Mutating a Minibinder Against Ribonuclease M5

The binder covers a mixed surface on ribonuclease M5 from Mycoplasmatota, where hydrophobic and aromatic side chains on strands and nearby loops lie beside charged loops and helices. The binder is a 66-residue protein with three helices. All structures and binding outcomes here come from prediction, not measurement.

Target: MNYKQVIVVEGTHDEQKIKSIYPNIDCIVTNGSEISRETLNLIYQTSLIRDVVLFLDPDFPGKKITNEILNTKGNFKIAYINKMKALNKTNTKVGIEHCNKEDIVLALNNLISLDYTRDSITRLDLLRRGLISNENSASKRSVLCEKLNIPYVNGKALLRNLNMLGIKLERIDEIIDEFKS

Starting binder: MEEEERRLLREEMRRLLREARRRGFDDDFLYIIIYYFFGGQAGKRLSERRLRQVIRTLDEMLEQAQ

Predicted complex (target, then binder):
């Protein structure tokens, strides 16, 4: 975690737990079972300029607040932790504050990116275009990579690179159409 | 044509959801991802764009999982 990331947690005890691991991290605390309009706006505006990570309690109130934040359609990442790892000693309360350090670190290192605005390509899209799993796929990938001016890579890496660069399917189809035999 | 593409994308999304469940992601969490892109729009056809976004998100999630 670095200074560009901001972690949204439910309460001050969750914040204290996170800061015990990452002392200089910025947090936004939502407080209570309902999130204020002002806090929602702060989170949305922050998401436009920083990496905002949603790390609410894996319980019903935490899920409700998560959905309210996501409804702003900002760019968010979610840290996932299994509910069973967030139980206190007596299994009567759920909270990030009850998680051990290793589980928190793991969750924060395996963020799930949510971006409502990004175009996306799937493995199926590449398969249907003969760019993977076909006898001639490697030669097709080579031509595509050359035309896009990117390094030649295998099919899995190509999918990742096309998505990272935001290449649209229409552009891929134009390139393929230009070089039909 | 568009209906066939949407059908294939829905099948891929369902396959990835089954894999995510097999790996221990709970349904409540998977629902958050689905709801984020589809917005709970019951009765509307799922757009190809949104289906691709969900599929990409699930793919990336599963690639990171231990």
């Amino acid at each position: 975690m670095n200074y560009k990331q901001v972690i949204v947690v439910e309460g001050t005890h969750d914040e204290q737990k996170i800061k015990s691991i990452y002392p200089n991290i910025d947090c936004i605390v939502t407080n209570g079972s309902e999130i204020s309009r002002e806090t929602l706006n702060l989170i949305y505006q922050t998401s436009l300029i920083r990496d905002v990570v949603l790390f609410l309690d894996p319980d019903f109130p935490g899920k409700k607040i998560t959905n309210e934040i996501l409804n702003t359609k900002g760019n968010f990442k979610i840290a996932y932790i299994n509910k069973m790892k967030a139980l206190n000693k007596t299994n009567t309360k759920v909270g990030i504050e009850h998680c051990n350090k290793e589980d928190i670190v793991l969750a924060l290192n395996n963020l799930i990116s949510l971006d409502y605005t990004r175009d996306s390509i799937t493995r199926l899209d590449l398969l249907r275009r003969g760019l993977i799993s076909n006898e001639n796929s490697a030669s097709k990938r080579s031509v595509l990579c050359e035309k896009l001016n990117i390094p030649y890579v295998n099919g899995k890496a190509l999918l990742r690179n096309l998505n990272m660069l935001g290449i649209k399917l229409e552009r891929i189809d134009e390139i393929i159409d230009e070089f039909k035999s | 044509m568009e209906e066939e593409e949407r059908r294939l994308l829905r099948e891929e999304m369902r396959r990835l959801l089954r894999e995510a469940r097999r790996r221990g992601f709970d349904d409540d969490f998977l629902y958050i991802i689905i709801y984020y892109f589809f917005g709970g729009q019951a009765g509307k056809r799922l757009s190809e764009r949104r289906l691709r976004q969900v599929i990409r998100t699930l793919d990336e999630m599963l690639e990171q999982a231990q």

Binder helix 2 lies against target L70, I78, I112, L114 and Y116, while helix 3 follows the target chain from Y116 to D125. Each trial mutates the parent, the best design so far, and is compared with it.

Trial 1 makes Y36F+I55F+R56N, and predicted binding is reduced. In helix 2, F36 keeps its ring contacts but, lacking a hydroxyl, loses hydrogen bonds to the backbone of target G74 and Y116. In helix 3, F55 reaches target R123, and N56 trades contacts with target R118, D119 and N163 for ones with I121 and T122. The lost hydrogen bonds are a plausible cost, though no mutation is isolated.

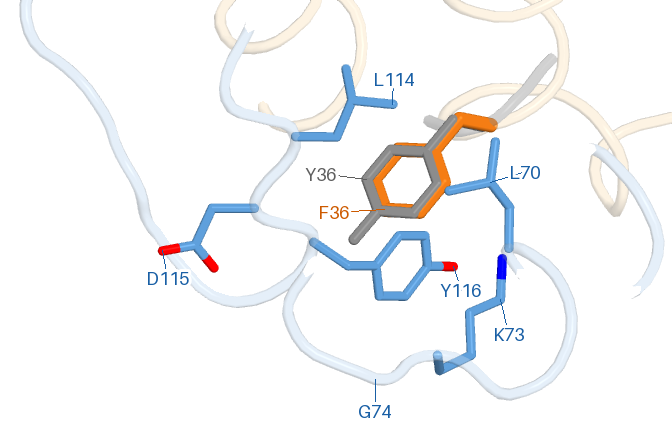
Y36F near target L70, G74 and Y116, with the old side chain gray, the new one orange and target residues blue. Here and below, any dashes link polar atoms that lie close in one sampled model; the discussion ignores those that don't recur across predictions.

Trial 2, L9D+F37V+D59R, sharply reduces predicted binding. No reliable complex emerges. Binder L9 and D59 only grazed the target, whereas F37 in helix 2 rested against target L114 and Y116. Losing that ring may matter, but the two charge changes could also contribute.

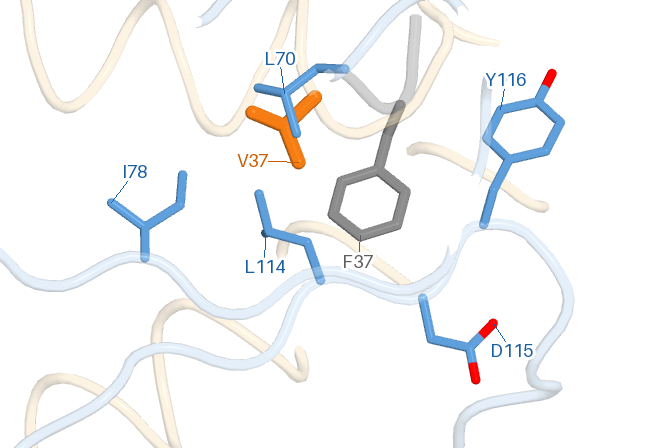
F37V, overlaid on the parent's pose, near target L114, D115 and Y116.

Trial 3 tests I33K alone, and predicted binding is greatly reduced. The model cannot place the binder with confidence. I33 in helix 2 only brushes target I112 and L114, but lysine probably brings a charge into hydrophobic surroundings, at the interface or within the binder's own fold.

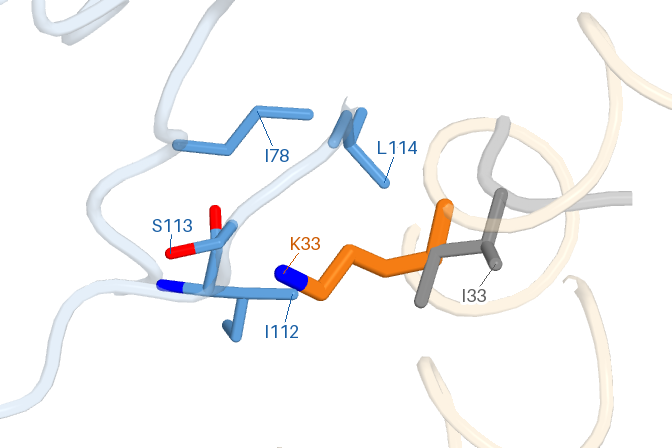
I33K, overlaid on the parent's pose, near target I78, I112 and L114.

Trial 4 makes F29V, and predicted binding is improved. In helix 2, F29 touched target I78, Y80 and I112, while valine keeps only Y80. Elsewhere, binder Y31 gains a hydrogen bond to target N67 and binder I32 meets target L70, although binder D28 loses its salt bridge to target K63. The smaller side chain may let the helix settle better. This variant becomes the parent.

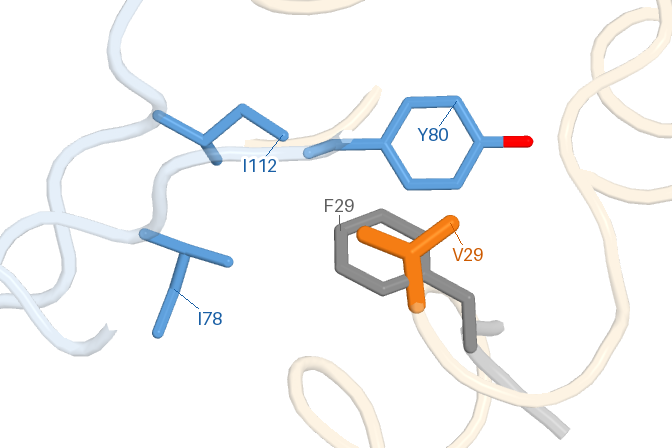
F29V beside target I78, Y80 and I112.

With E5K+R50H+I55V in trial 5, predicted binding is strongly reduced. Reversing the charge at position 5 in helix 1 removes a salt bridge to target R128. In helix 3, H50 loses the arginine's packing and hydrogen bonds with target Y116, while V55 still touches target T122. Either lost interaction could account for the drop.

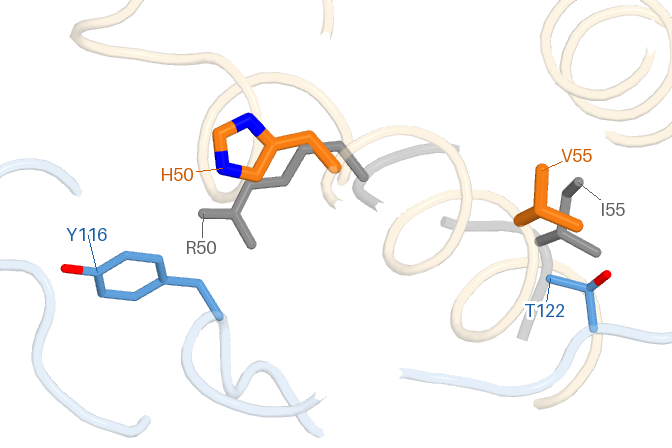
R50H and I55V with target Y116 and T122.

Trial 6 repeats I33K on the new parent, and predicted binding is again greatly reduced. No dependable pose is found, so shrinking binder residue 29 does not appear to make a charge acceptable near target I112 and L114.

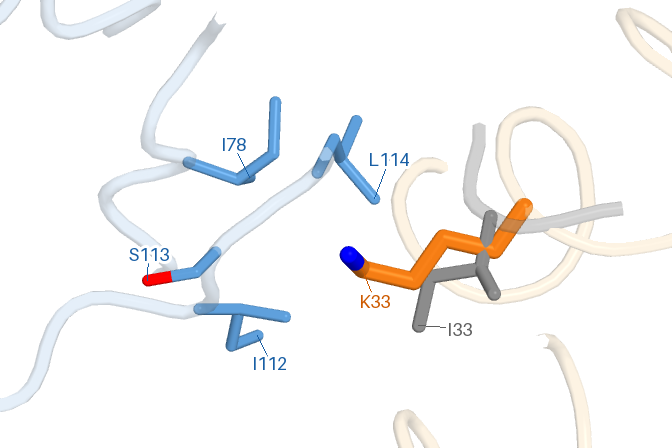
I33K, overlaid on the parent's pose, beside target I112, S113 and L114.

In trial 7, F25Y+V29S+R49E leaves predicted binding much reduced. The binder has no convincing placement. Its F25, in a loop, and V29 both leaned on target Y80, and both become more polar. Its R49 in helix 3 formed a salt bridge with target D119, which a glutamate would be expected to repel. These effects cannot be separated.

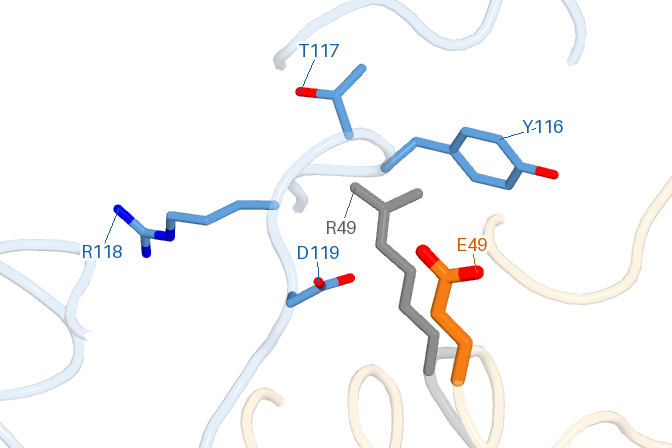
R49E near target T117, R118 and D119.

Trial 8 makes E5D+F25W+R50M, and predicted binding is steeply reduced. Binder D5 preserves the salt bridge to target R128, but W25 moves from target Y80 to I112, and M50 merely skims target Y116 without the arginine's hydrogen bonds. Replacing R50 is common to this trial and trial 5, which makes it a suspect, though it is never changed alone.

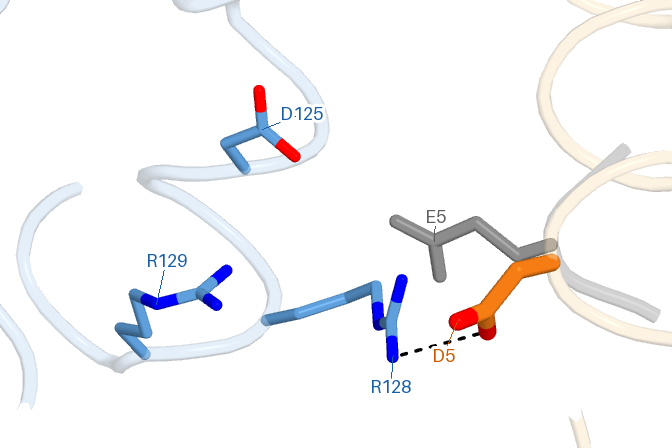
E5D near target D125, R128 and R129.

After D26T+D28W+I55V in trial 9, predicted binding is essentially unchanged. Loop residue T26 gives up the aspartate's contacts with target Y80. In helix 2, W28 spreads over target P58, F60, K63 and T66 and hydrogen bonds to the D57 backbone, where the aspartate had scarcely reached P58. V55 keeps target T122. Gains and losses may cancel, and the parent stays.

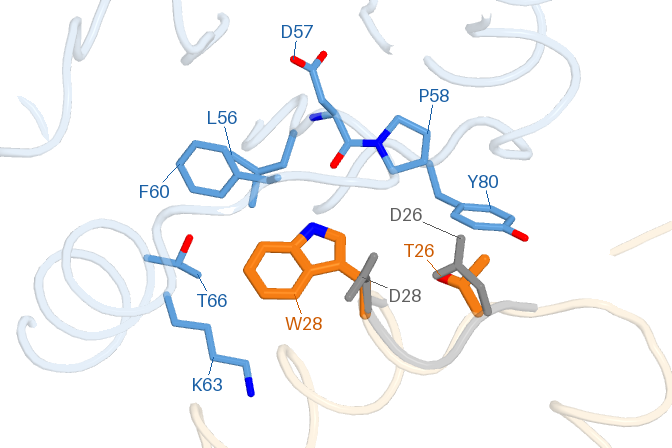
D28W and D26T with target P58, F60, K63, T66 and Y80.

Trial 10 combines F37Y+F38S+D59E, and predicted binding is improved. In the parent, F37 touches only target Y116. Tyrosine also covers target L114 and D115 and hydrogen bonds to the D115 backbone. In helix 3, the longer E59 reaches target T122 and R123 and bonds to the R123 backbone, where aspartate made no lasting contact. Binder position 38 stays clear of the target either way. Both new interactions could help, and all three mutations pass into the new parent.

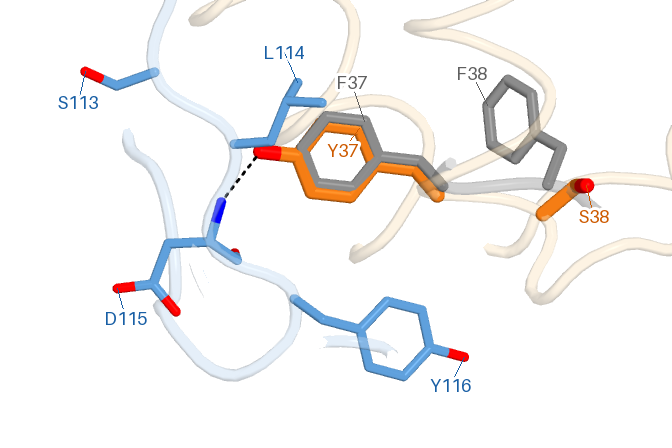
F37Y and F38S near target L114, D115 and Y116.

Trial 11 isolates I55V, and predicted binding is about the same. Valine touches target T122 as isoleucine did, so the extra carbon seems to add little. The parent keeps I55.

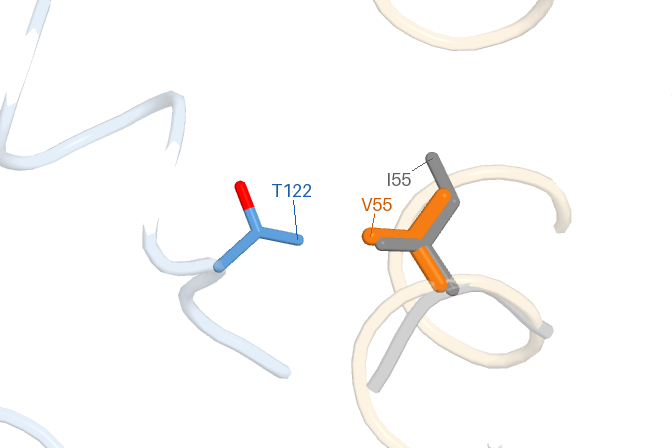
I55V beside target T122.

Trial 12, R23A+I34V+A42P, also leaves predicted binding unchanged. These binder positions, in helix 1, helix 2 and a loop respectively, do not consistently touch the target before or after mutation. None is carried forward.

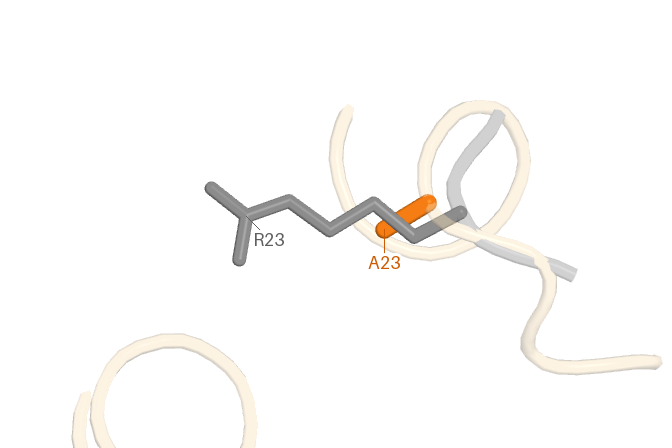
R23A, with no target residue close enough to be drawn.

Trial 13 makes I32V+Y37P+E59S, and predicted binding is severely reduced. The complex cannot be modelled reliably. Binder I32 had nestled against target F60, L70 and I78, and Y37 and E59 had supplied packing and backbone hydrogen bonds. All three side chains shrink, and proline may also distort helix 2.

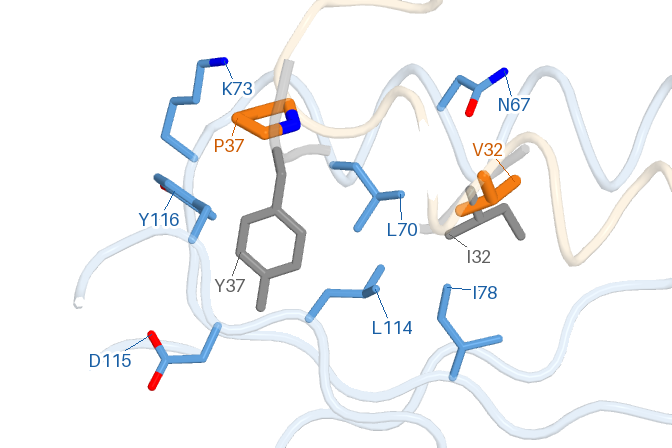
Y37P and I32V near target L70, I78, L114 and Y116.

With Q64R in trial 14, predicted binding is unchanged. At the end of helix 3, arginine keeps the hydrogen bond to the backbone of target L111 but loses contact with target N110, apparently at little cost. The parent is retained.

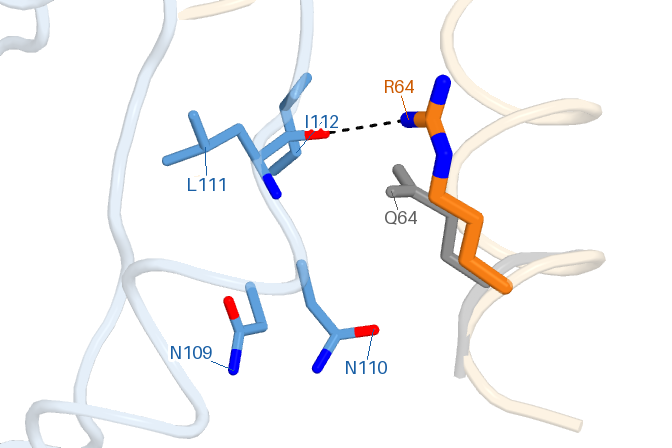
Q64R near target N110, L111 and I112.

Trial 15 tests Y37R alone, and predicted binding is heavily reduced. Arginine still touches target L114 and bonds to the D115 backbone, but no longer lies against D115 or Y116. The binder moves on the target, and its F25 and D26 lose contacts with target Y80. The hydrogen bond thus seems insufficient without an aromatic ring, consistent with the valine and proline variants.

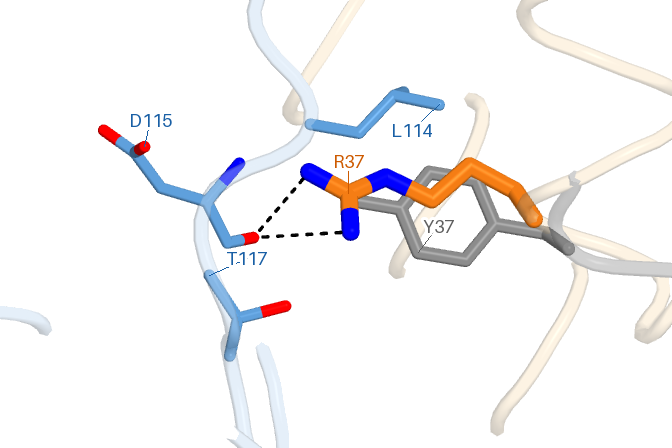
Y37R near target L114, D115 and T117, with the parent overlaid on the new pose.

Trial 16 makes M61A, and predicted binding is much the same. Alanine in helix 3 still touches target I112. Binder F25 loses target Y80 while binder D28 regains its salt bridge to target K63, with little net effect. The methionine seems dispensable, but the parent stays.

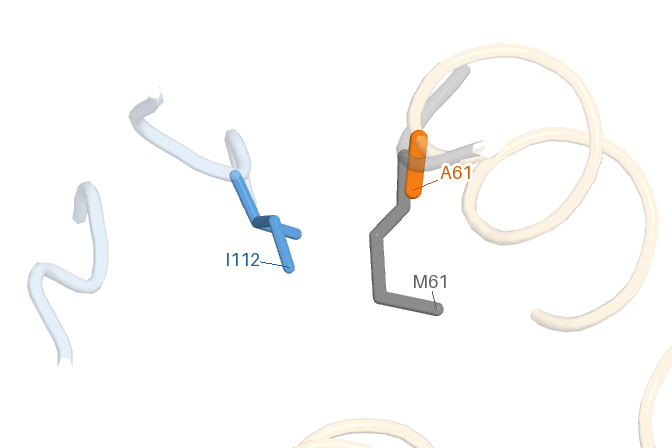
M61A beside target I112.

The best design is the trial 10 variant, carrying F29V+F37Y+F38S+D59E. Its interface is modelled with confidence, and its predicted binding is greatly improved over the start.

Final binder: MEEEERRLLREEMRRLLREARRRGFDDDVLYIIIYYYSGGQAGKRLSERRLRQVIRTLEEMLEQAQ

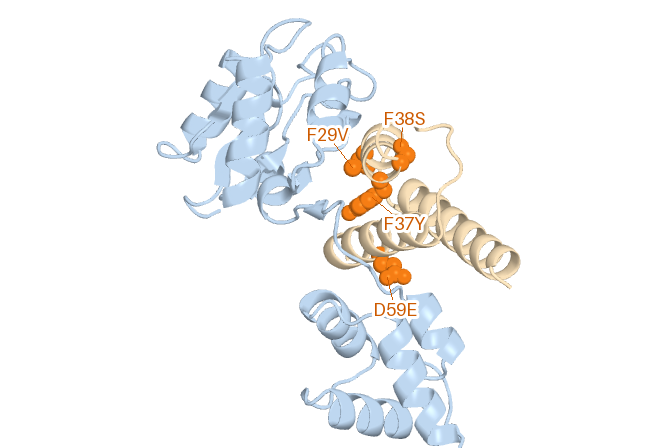
The final complex, with the target pale blue, the binder pale orange and side chains that differ from the start as orange spheres.

Against this target, the predictions favor a helix that presents hydrophobic and aromatic side chains to target L70, I78, Y80, L114 and Y116. Single mutations give the firmest guidance: binder position 29 prefers valine to phenylalanine, 33 prefers isoleucine to lysine, and 37 prefers tyrosine to arginine. Combined mutations suggest keeping binder I32 for packing, and Y36, R50 and E59 for hydrogen bonds to the target backbone. They also support an acid at binder position 5 facing target R128 and an arginine at 49 facing target D119. Binder positions 55, 61 and 64 tolerate the single substitutions tried. The changes to avoid are positive charges beside target I112 and L114, loss of the ring at binder position 37 and, less certainly, reversed charges at the salt bridges.